# Designing a minibinder against an AraC family regulator

The target was an AraC family transcriptional regulator from Draconibacterium orientale.

Target sequence: MITNYQRNISLDEVAQYIGMNRSSFCSFYKREKGKTFFTDLNEYRVDCSCMMLRETNIPIADICFAVGFNDVPHFNRTFKKIKGQSPINYRNNSCK

Starting binder: SLRERLKEMEVKFLKDMRENAQRFFSRIVREAEATGDEKAIKRAKEARELSYKNMTEHIEEVINQ

Predicted starting complex, target first:
């Protein structure tokens, strides 16, 4: 069976790596970083996708999976929330 | 310390993401090579190199915080 859990690290796995339970890790991370763990992760993934959108003509779905999302609708919503426009509009606007 | 362990986790995670992006771009390079289009091959290789450089710079920023 092929799993993609490497790209979808659960919060429990991250907390266990740090040596904390999930609740304690979430509080610790937000205190140290000012944002939740998944907010920072998704912002970084979106920033990485922006370069791929600008520099290639690769389908949005392939870029979504390349940066670690496993759900294209979720990627589109998250991208729009962070960048203020859809990935396809971002690509089209950055061409010129 | 917890801060040190957090930093170690962040660096490891960013390195894993860089490797995933490299696998993605290496697939794109292989696809371009199959076409024989030298301009497409060059662009794909440049995109792979740019991705590696950009992600490496971010990892170094995290290490040096």
């Amino acid at each position: 069976m092929i799993t993609n859990y490497q790209r979808n690290i659960s919060l429990d796995e991250v907390a266990q790596y740090i040596g904390m339970n999930r609740s304690s890790f979430c509080s610790f991370y937000k205190r140290e970083k000012g944002k939740t763990f998944f907010t920072d992760l998704n912002e970084y993934r979106v920033d990485c996708s922006c370069m791929m959108l600008r520099e290639t003509n690769i389908p949005i779905a392939d870029i979504c999976f390349a940066v670690g999302f496993n759900d294209v609708p979720h990627f589109n919503r998250t991208f729009k929330k962070i960048k203020g426009q859809s990935p396809i509009n971002y690509r089209n606007n950055s061409c010129k | 310390s917890l801060r040190e362990r957090l930093k170690e986790m962040e660096v490891k995670f960013l390195k894993d993401m860089r490797e995933n992006a490299q696998r993605f771009f290496s697939r794109i390079v292989r696809e371009a090579e199959a076409t024989g289009d030298e301009k497409a091959i060059k662009r794909a290789k440049e995109a792979r190199e740019l991705s590696y450089k950009n992600m490496t710079e971010h990892i170094e920023e995290v290490i040096n915080q």

All structures and binding effects here were predicted from computer models, and none was measured.

## 1. F13M, M55Y and H58I

The first variant made three swaps. F13, on the binder's first helix, lay against target L41, while M55 and H58, on its second, both touched target Y44. The variant ranked lower than the starting design, which remained the incumbent. No reliable binding arrangement emerged, and the loss could not be traced to any one swap.

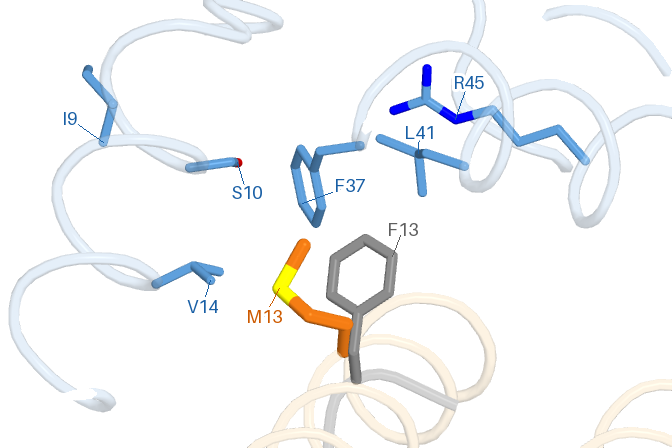
F13M near target V14, F37 and L41, with the old side chain gray, the new one orange and target residues blue. Here and below, any dashes link polar atoms that lie close in one sampled model; the text goes by what most predictions agree on, which may be fewer bonds.

## 2. H58R

Next, binder H58 alone changed, trading its ring against target Y44 for a long, charged arginine. This underperformed in silico. The binder could not be placed with confidence, so a preference for histidine's compact ring was only an inference.

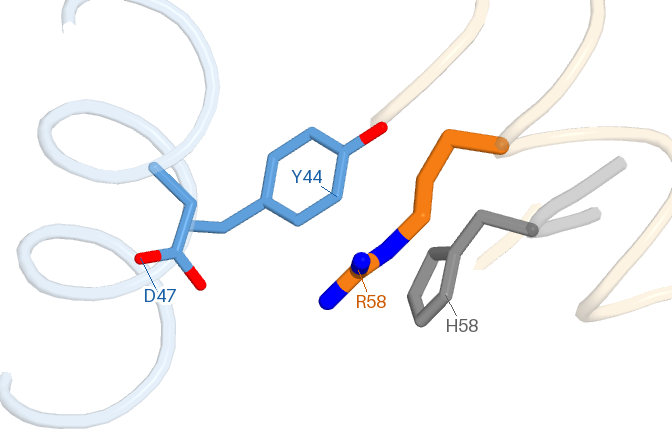
H58R beside target Y44 and D47.

## 3. M9A and K12F

On the first helix, M9 nestled among target V14, Y17 and F37, while K12 had no consistent partner. With alanine and phenylalanine there, the variant ranked about level, and the incumbent stayed.

The binder shifted, bringing A9 against target I18 and F25, and F12 against target I9 and Y17. The added ring may have made up for the shortened side chain.

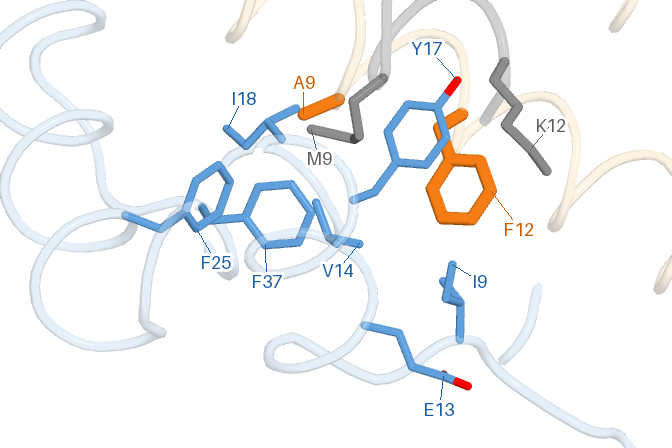
M9A and K12F among target I9, Y17, I18 and F25.

## 4. E10T, M17P and F25K

These swaps ran along the first helix. E10 formed a salt bridge with target K33, M17 touched target Y44 and R45, and binder F25 met target M52 and T56. Predicted binding was far weaker, with no dependable pose. Proline disrupts helices, making it a plausible culprit, but the lost salt bridge or a charge replacing a hydrophobic ring could also have mattered.

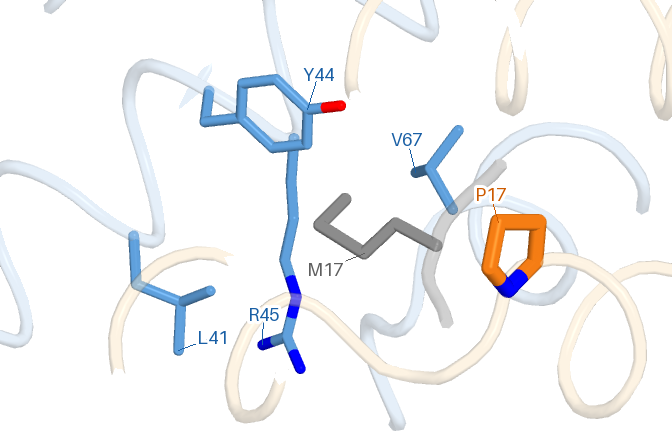
M17P near target L41, Y44 and R45.

## 5. F24Y and R43E

Binder F24 rested on target I58, D62 and A66, while R43, on the second helix, made no lasting contact. The pair of swaps outperformed the starting design in silico, giving a new incumbent.

Y24 hydrogen-bonded to target D62 and lay against F65 and A66, whereas E43 only grazed target N57 and I58. Tyrosine's hydroxyl seemed the likelier explanation, since it added a polar partner without sacrificing the ring, but neither swap was tested alone.

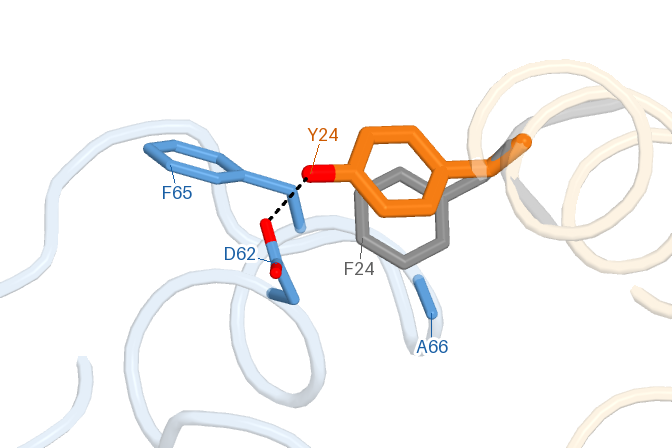
F24Y with target D62, F65 and A66, the old binder overlaid on the new pose.

## 6. M9Y and K12W

In this incumbent, M9 touched target V14, Y17, I18 and F25, and K12 leaned on target Y17. Making both aromatic sent the variant far down the ranking.

Y9 kept only target V14 and Y17, and W12 found no stable partner. Perhaps a rigid tyrosine fitted poorly where flexible methionine and small alanine had been accommodated, though the tryptophan may have shared the blame.

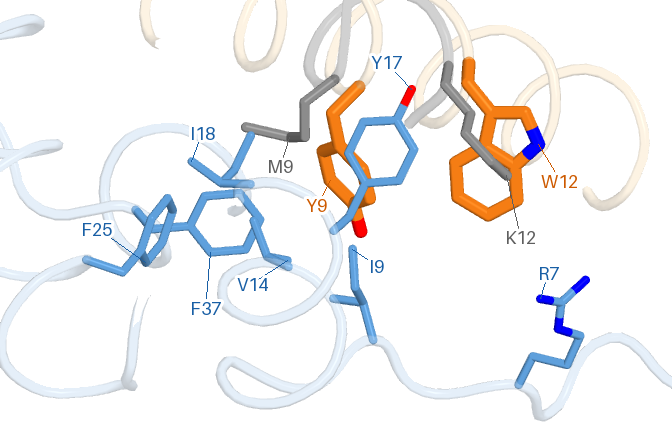
M9Y and K12W near target V14, Y17, I18 and F25.

## 7. L6E and F25Y

Binder L6 sat against the rings of target F28 and Y29, and binder F25 against target M52 and A66. This variant was predicted to bind much more weakly.

The binder adopted a different pose, with E6 hydrogen-bonding to target Y5 and Y25 to the backbone of target I18 and G19. Putting polar groups into two hydrophobic contacts probably undermined the original arrangement, and the new hydrogen bonds did not compensate.

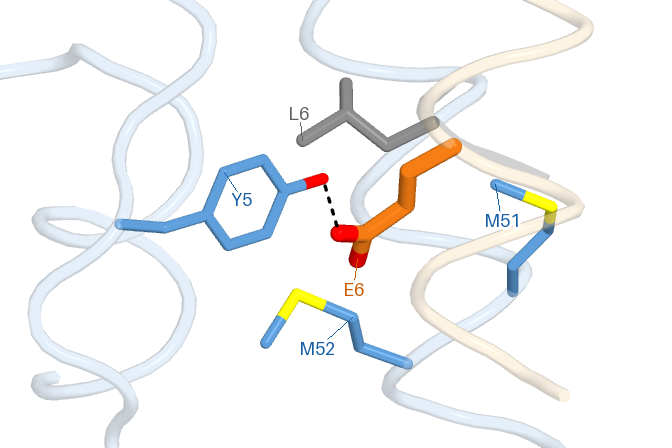
L6E near target Y5, M51 and M52, the old binder overlaid on the new pose.

## 8. L14R

Midway along the first helix, L14 touched target Y44. Arginine in its place ranked higher, and this variant became the incumbent.

R14 still lay against Y44, possibly benefiting from the attraction between a flat, positive group and an aromatic ring. Elsewhere, binder R5 gained a hydrogen bond to the backbone of target Y17, and binder F13 exchanged target L41 for V14.

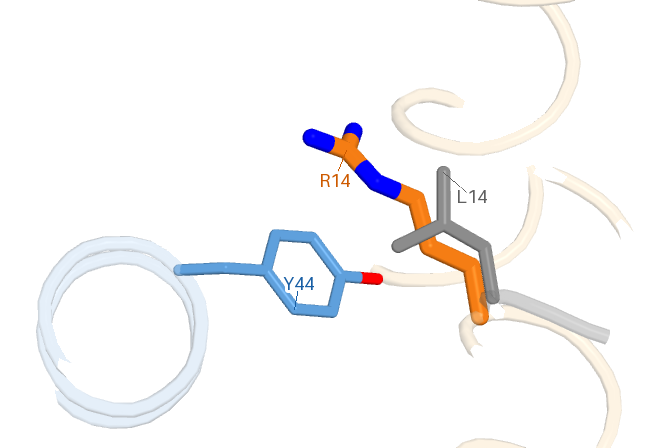
L14R beside target Y44.

## 9. L2G

Near the binder's N-terminus, L2 contacted target F28. Removing its side chain left predicted binding essentially unchanged, and the incumbent stood. G2 scarcely reached F28, and binder L6 lost target I18, suggesting that both contacts were dispensable.

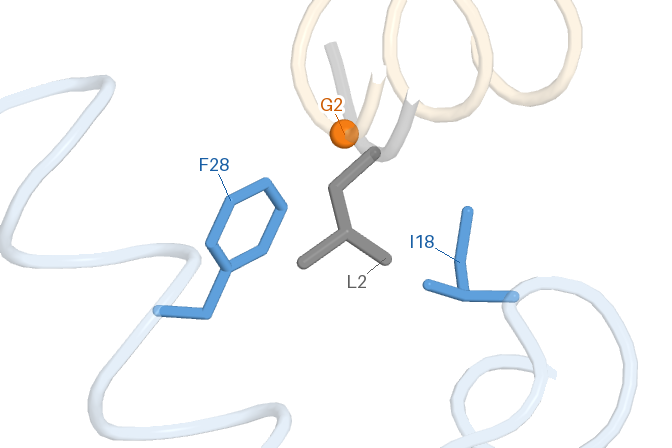
L2G near target I18 and F28.

## 10. R27N

Farther along the first helix, R27 rested against target Y5. The asparagine variant ranked about the same and was not kept. N27 hydrogen-bonded to Y5 while binder F13 lost target I9, apparently an even trade.

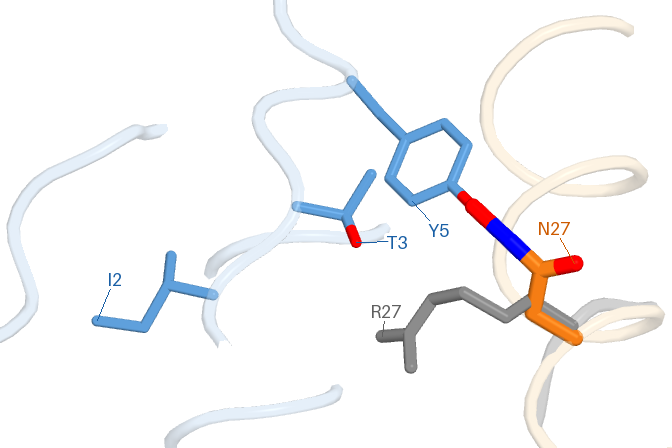
R27N with target I2, T3 and Y5.

## 11. R14Y

Here binder R14, lying against target Y44, became tyrosine. The two designs performed comparably in silico, so arginine stayed.

Y14 kept the Y44 contact, which argued that positive charge was not essential. Arginine and tyrosine both offer a flat surface and more reach than leucine, and those may have been the useful properties.

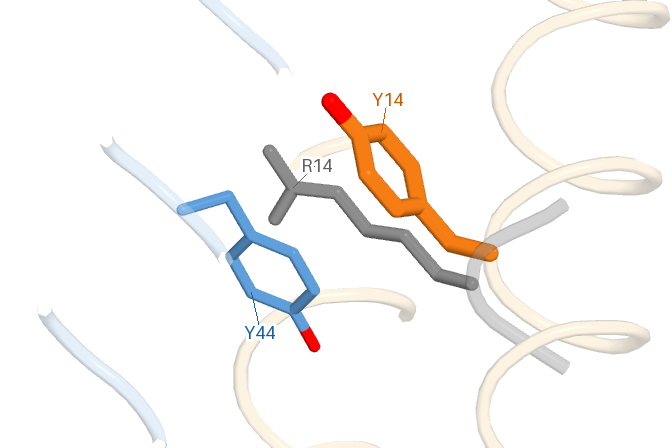
R14Y beside target Y44.

## 12. Y24F and E43K

Binder Y24 hydrogen-bonded to target D62 and also touched Y5, F65 and A66, while binder E43 brushed target N57 and I58. Removing the hydroxyl and reversing the charge produced a variant that ranked far lower.

F24 retained D62 and A66 without the hydrogen bond, K43 hardly reached N57, and binder I28 lost target D62. This mirrored variant 5 and again pointed to the hydroxyl, although the charge at position 43 had changed both times.

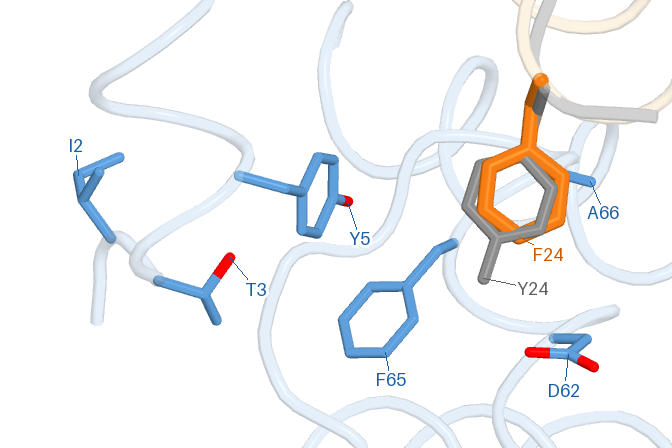
Y24F among target Y5, D62, F65 and A66.

## 13. R3N and N20W

On the first helix, R3 formed a salt bridge with target E32, and N20 only skimmed target R7. The variant underperformed the incumbent in silico.

The binder docked differently, with N3 loosely near the target's N-terminus and W20 among target residues including I18, F25, F28 and Y29. The tryptophan may have competed for the hydrophobic patch that binder L6 and M9 had occupied, just as the salt bridge was removed.

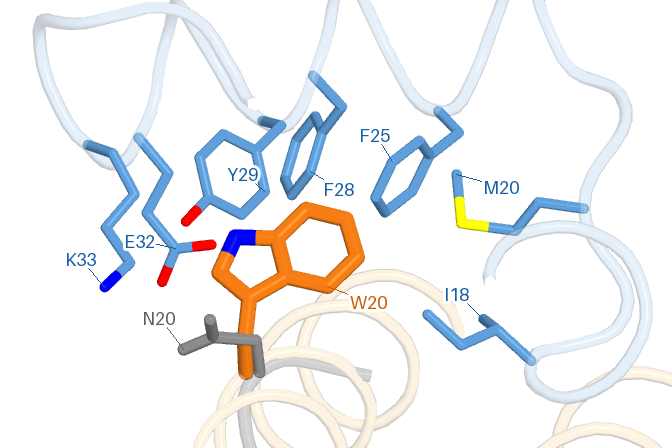
N20W among target I18, F25, F28 and Y29, the old binder overlaid on the new pose.

## 14. F13Y and R14L

Binder F13 touched target R7, I9 and V14, and its neighbour R14 touched target Y44. Computed binding weakened sharply with these swaps.

Y13 met target L41 instead, while L14 stayed on Y44. Undoing the gain from variant 8 probably explained part of the drop, and a hydroxyl at position 13 may have been unwelcome in largely hydrophobic surroundings.

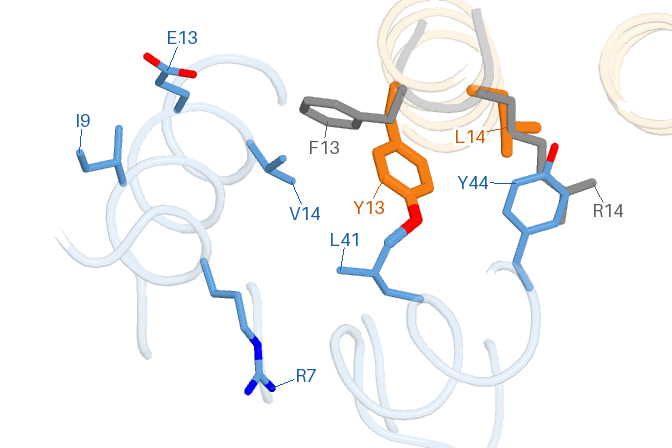
F13Y and R14L near target I9, V14, L41 and Y44.

## 15. L2G, F25L and I28L

These swaps lay toward opposite ends of the first helix. L2 touched target F28, binder F25 touched target M52, I58 and A66, and I28 touched target D62. Predicted to bind more tightly, the variant took over as incumbent.

G2 made only glancing contact, L25 kept just A66, and L28 stayed on D62, so the contacts did not explain the gain. Because L2G alone had been neutral, the leucines were the likelier contributors, perhaps through their strong preference for helices.

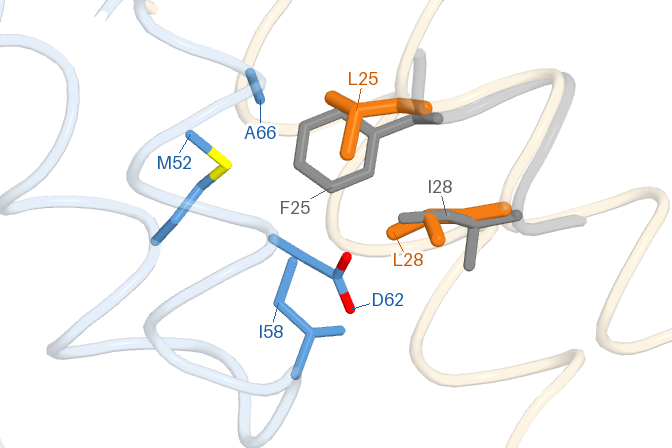
F25L and I28L near target M52, I58, D62 and A66.

## 16. L50K and S51W

On the second helix, L50 lay against target M51 and E55, and S51 against target M52. The variant ranked far below the incumbent.

K50 formed a salt bridge with E55 but left M51, while W51 spread across target C48, M51, M52 and V67. Meanwhile, binder L25 lost target A66 and binder H58 lost target Y44. The bulky tryptophan may have disturbed the surrounding fit, though its effect could not be separated from the lysine's.

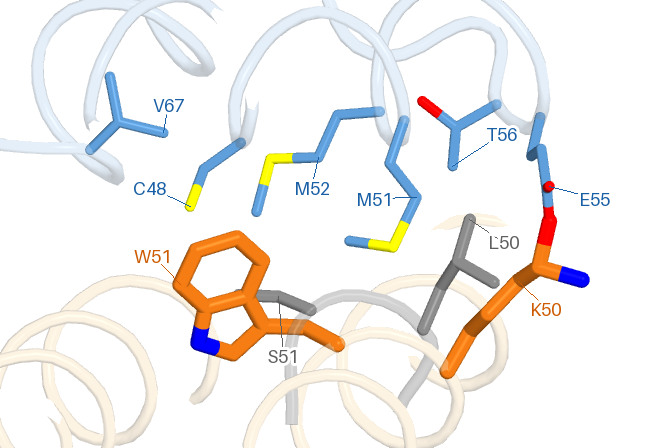
S51W and L50K with target C48, M51, M52, E55 and V67.

## What this target wants from a binder

The best design was variant 15, which carried L2G, L14R, F24Y, F25L, I28L and R43E. It ranked far higher than the start and had a confidently predicted interface.

Final binder: SGRERLKEMEVKFRKDMRENAQRYLSRLVREAEATGDEKAIKEAKEARELSYKNMTEHIEEVINQ

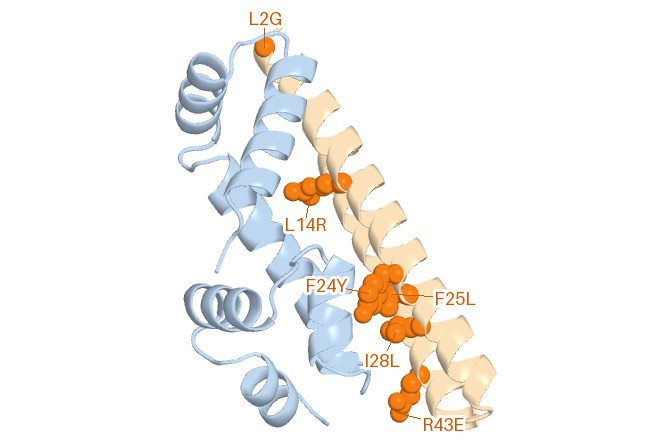
The final complex, with the target pale blue, the binder pale orange and side chains that differ from the start as orange spheres.

The predictions favored an interface carried mainly by the binder's first helix. Hydrophobic L6, M9 and F13 covered the target's patch around V14, Y17, F28 and Y29, flanked by salt bridges from binder R3 and E10 to target E32 and K33. Position 14 did best with arginine or tyrosine against target Y44, which binder M17 also touched.

Farther along, the favored combination placed tyrosine at 24, hydrogen-bonded to target D62, with leucines at 25 and 28 and glutamate at 43. The second helix contributed L50 and small S51 against target M51 and M52, and H58 against target Y44. Binder positions 2 and 27 tolerated the swaps tried.

The predictions disfavored arginine at 58. Less certainly, since the swaps came in groups, they argued against proline within the first helix, charges at hydrophobic positions 6, 25 and 50, tyrosine at 9 or 13, and tryptophan at 12, 20 or 51. In these models, new contacts often failed to help when they came at the expense of the existing fit.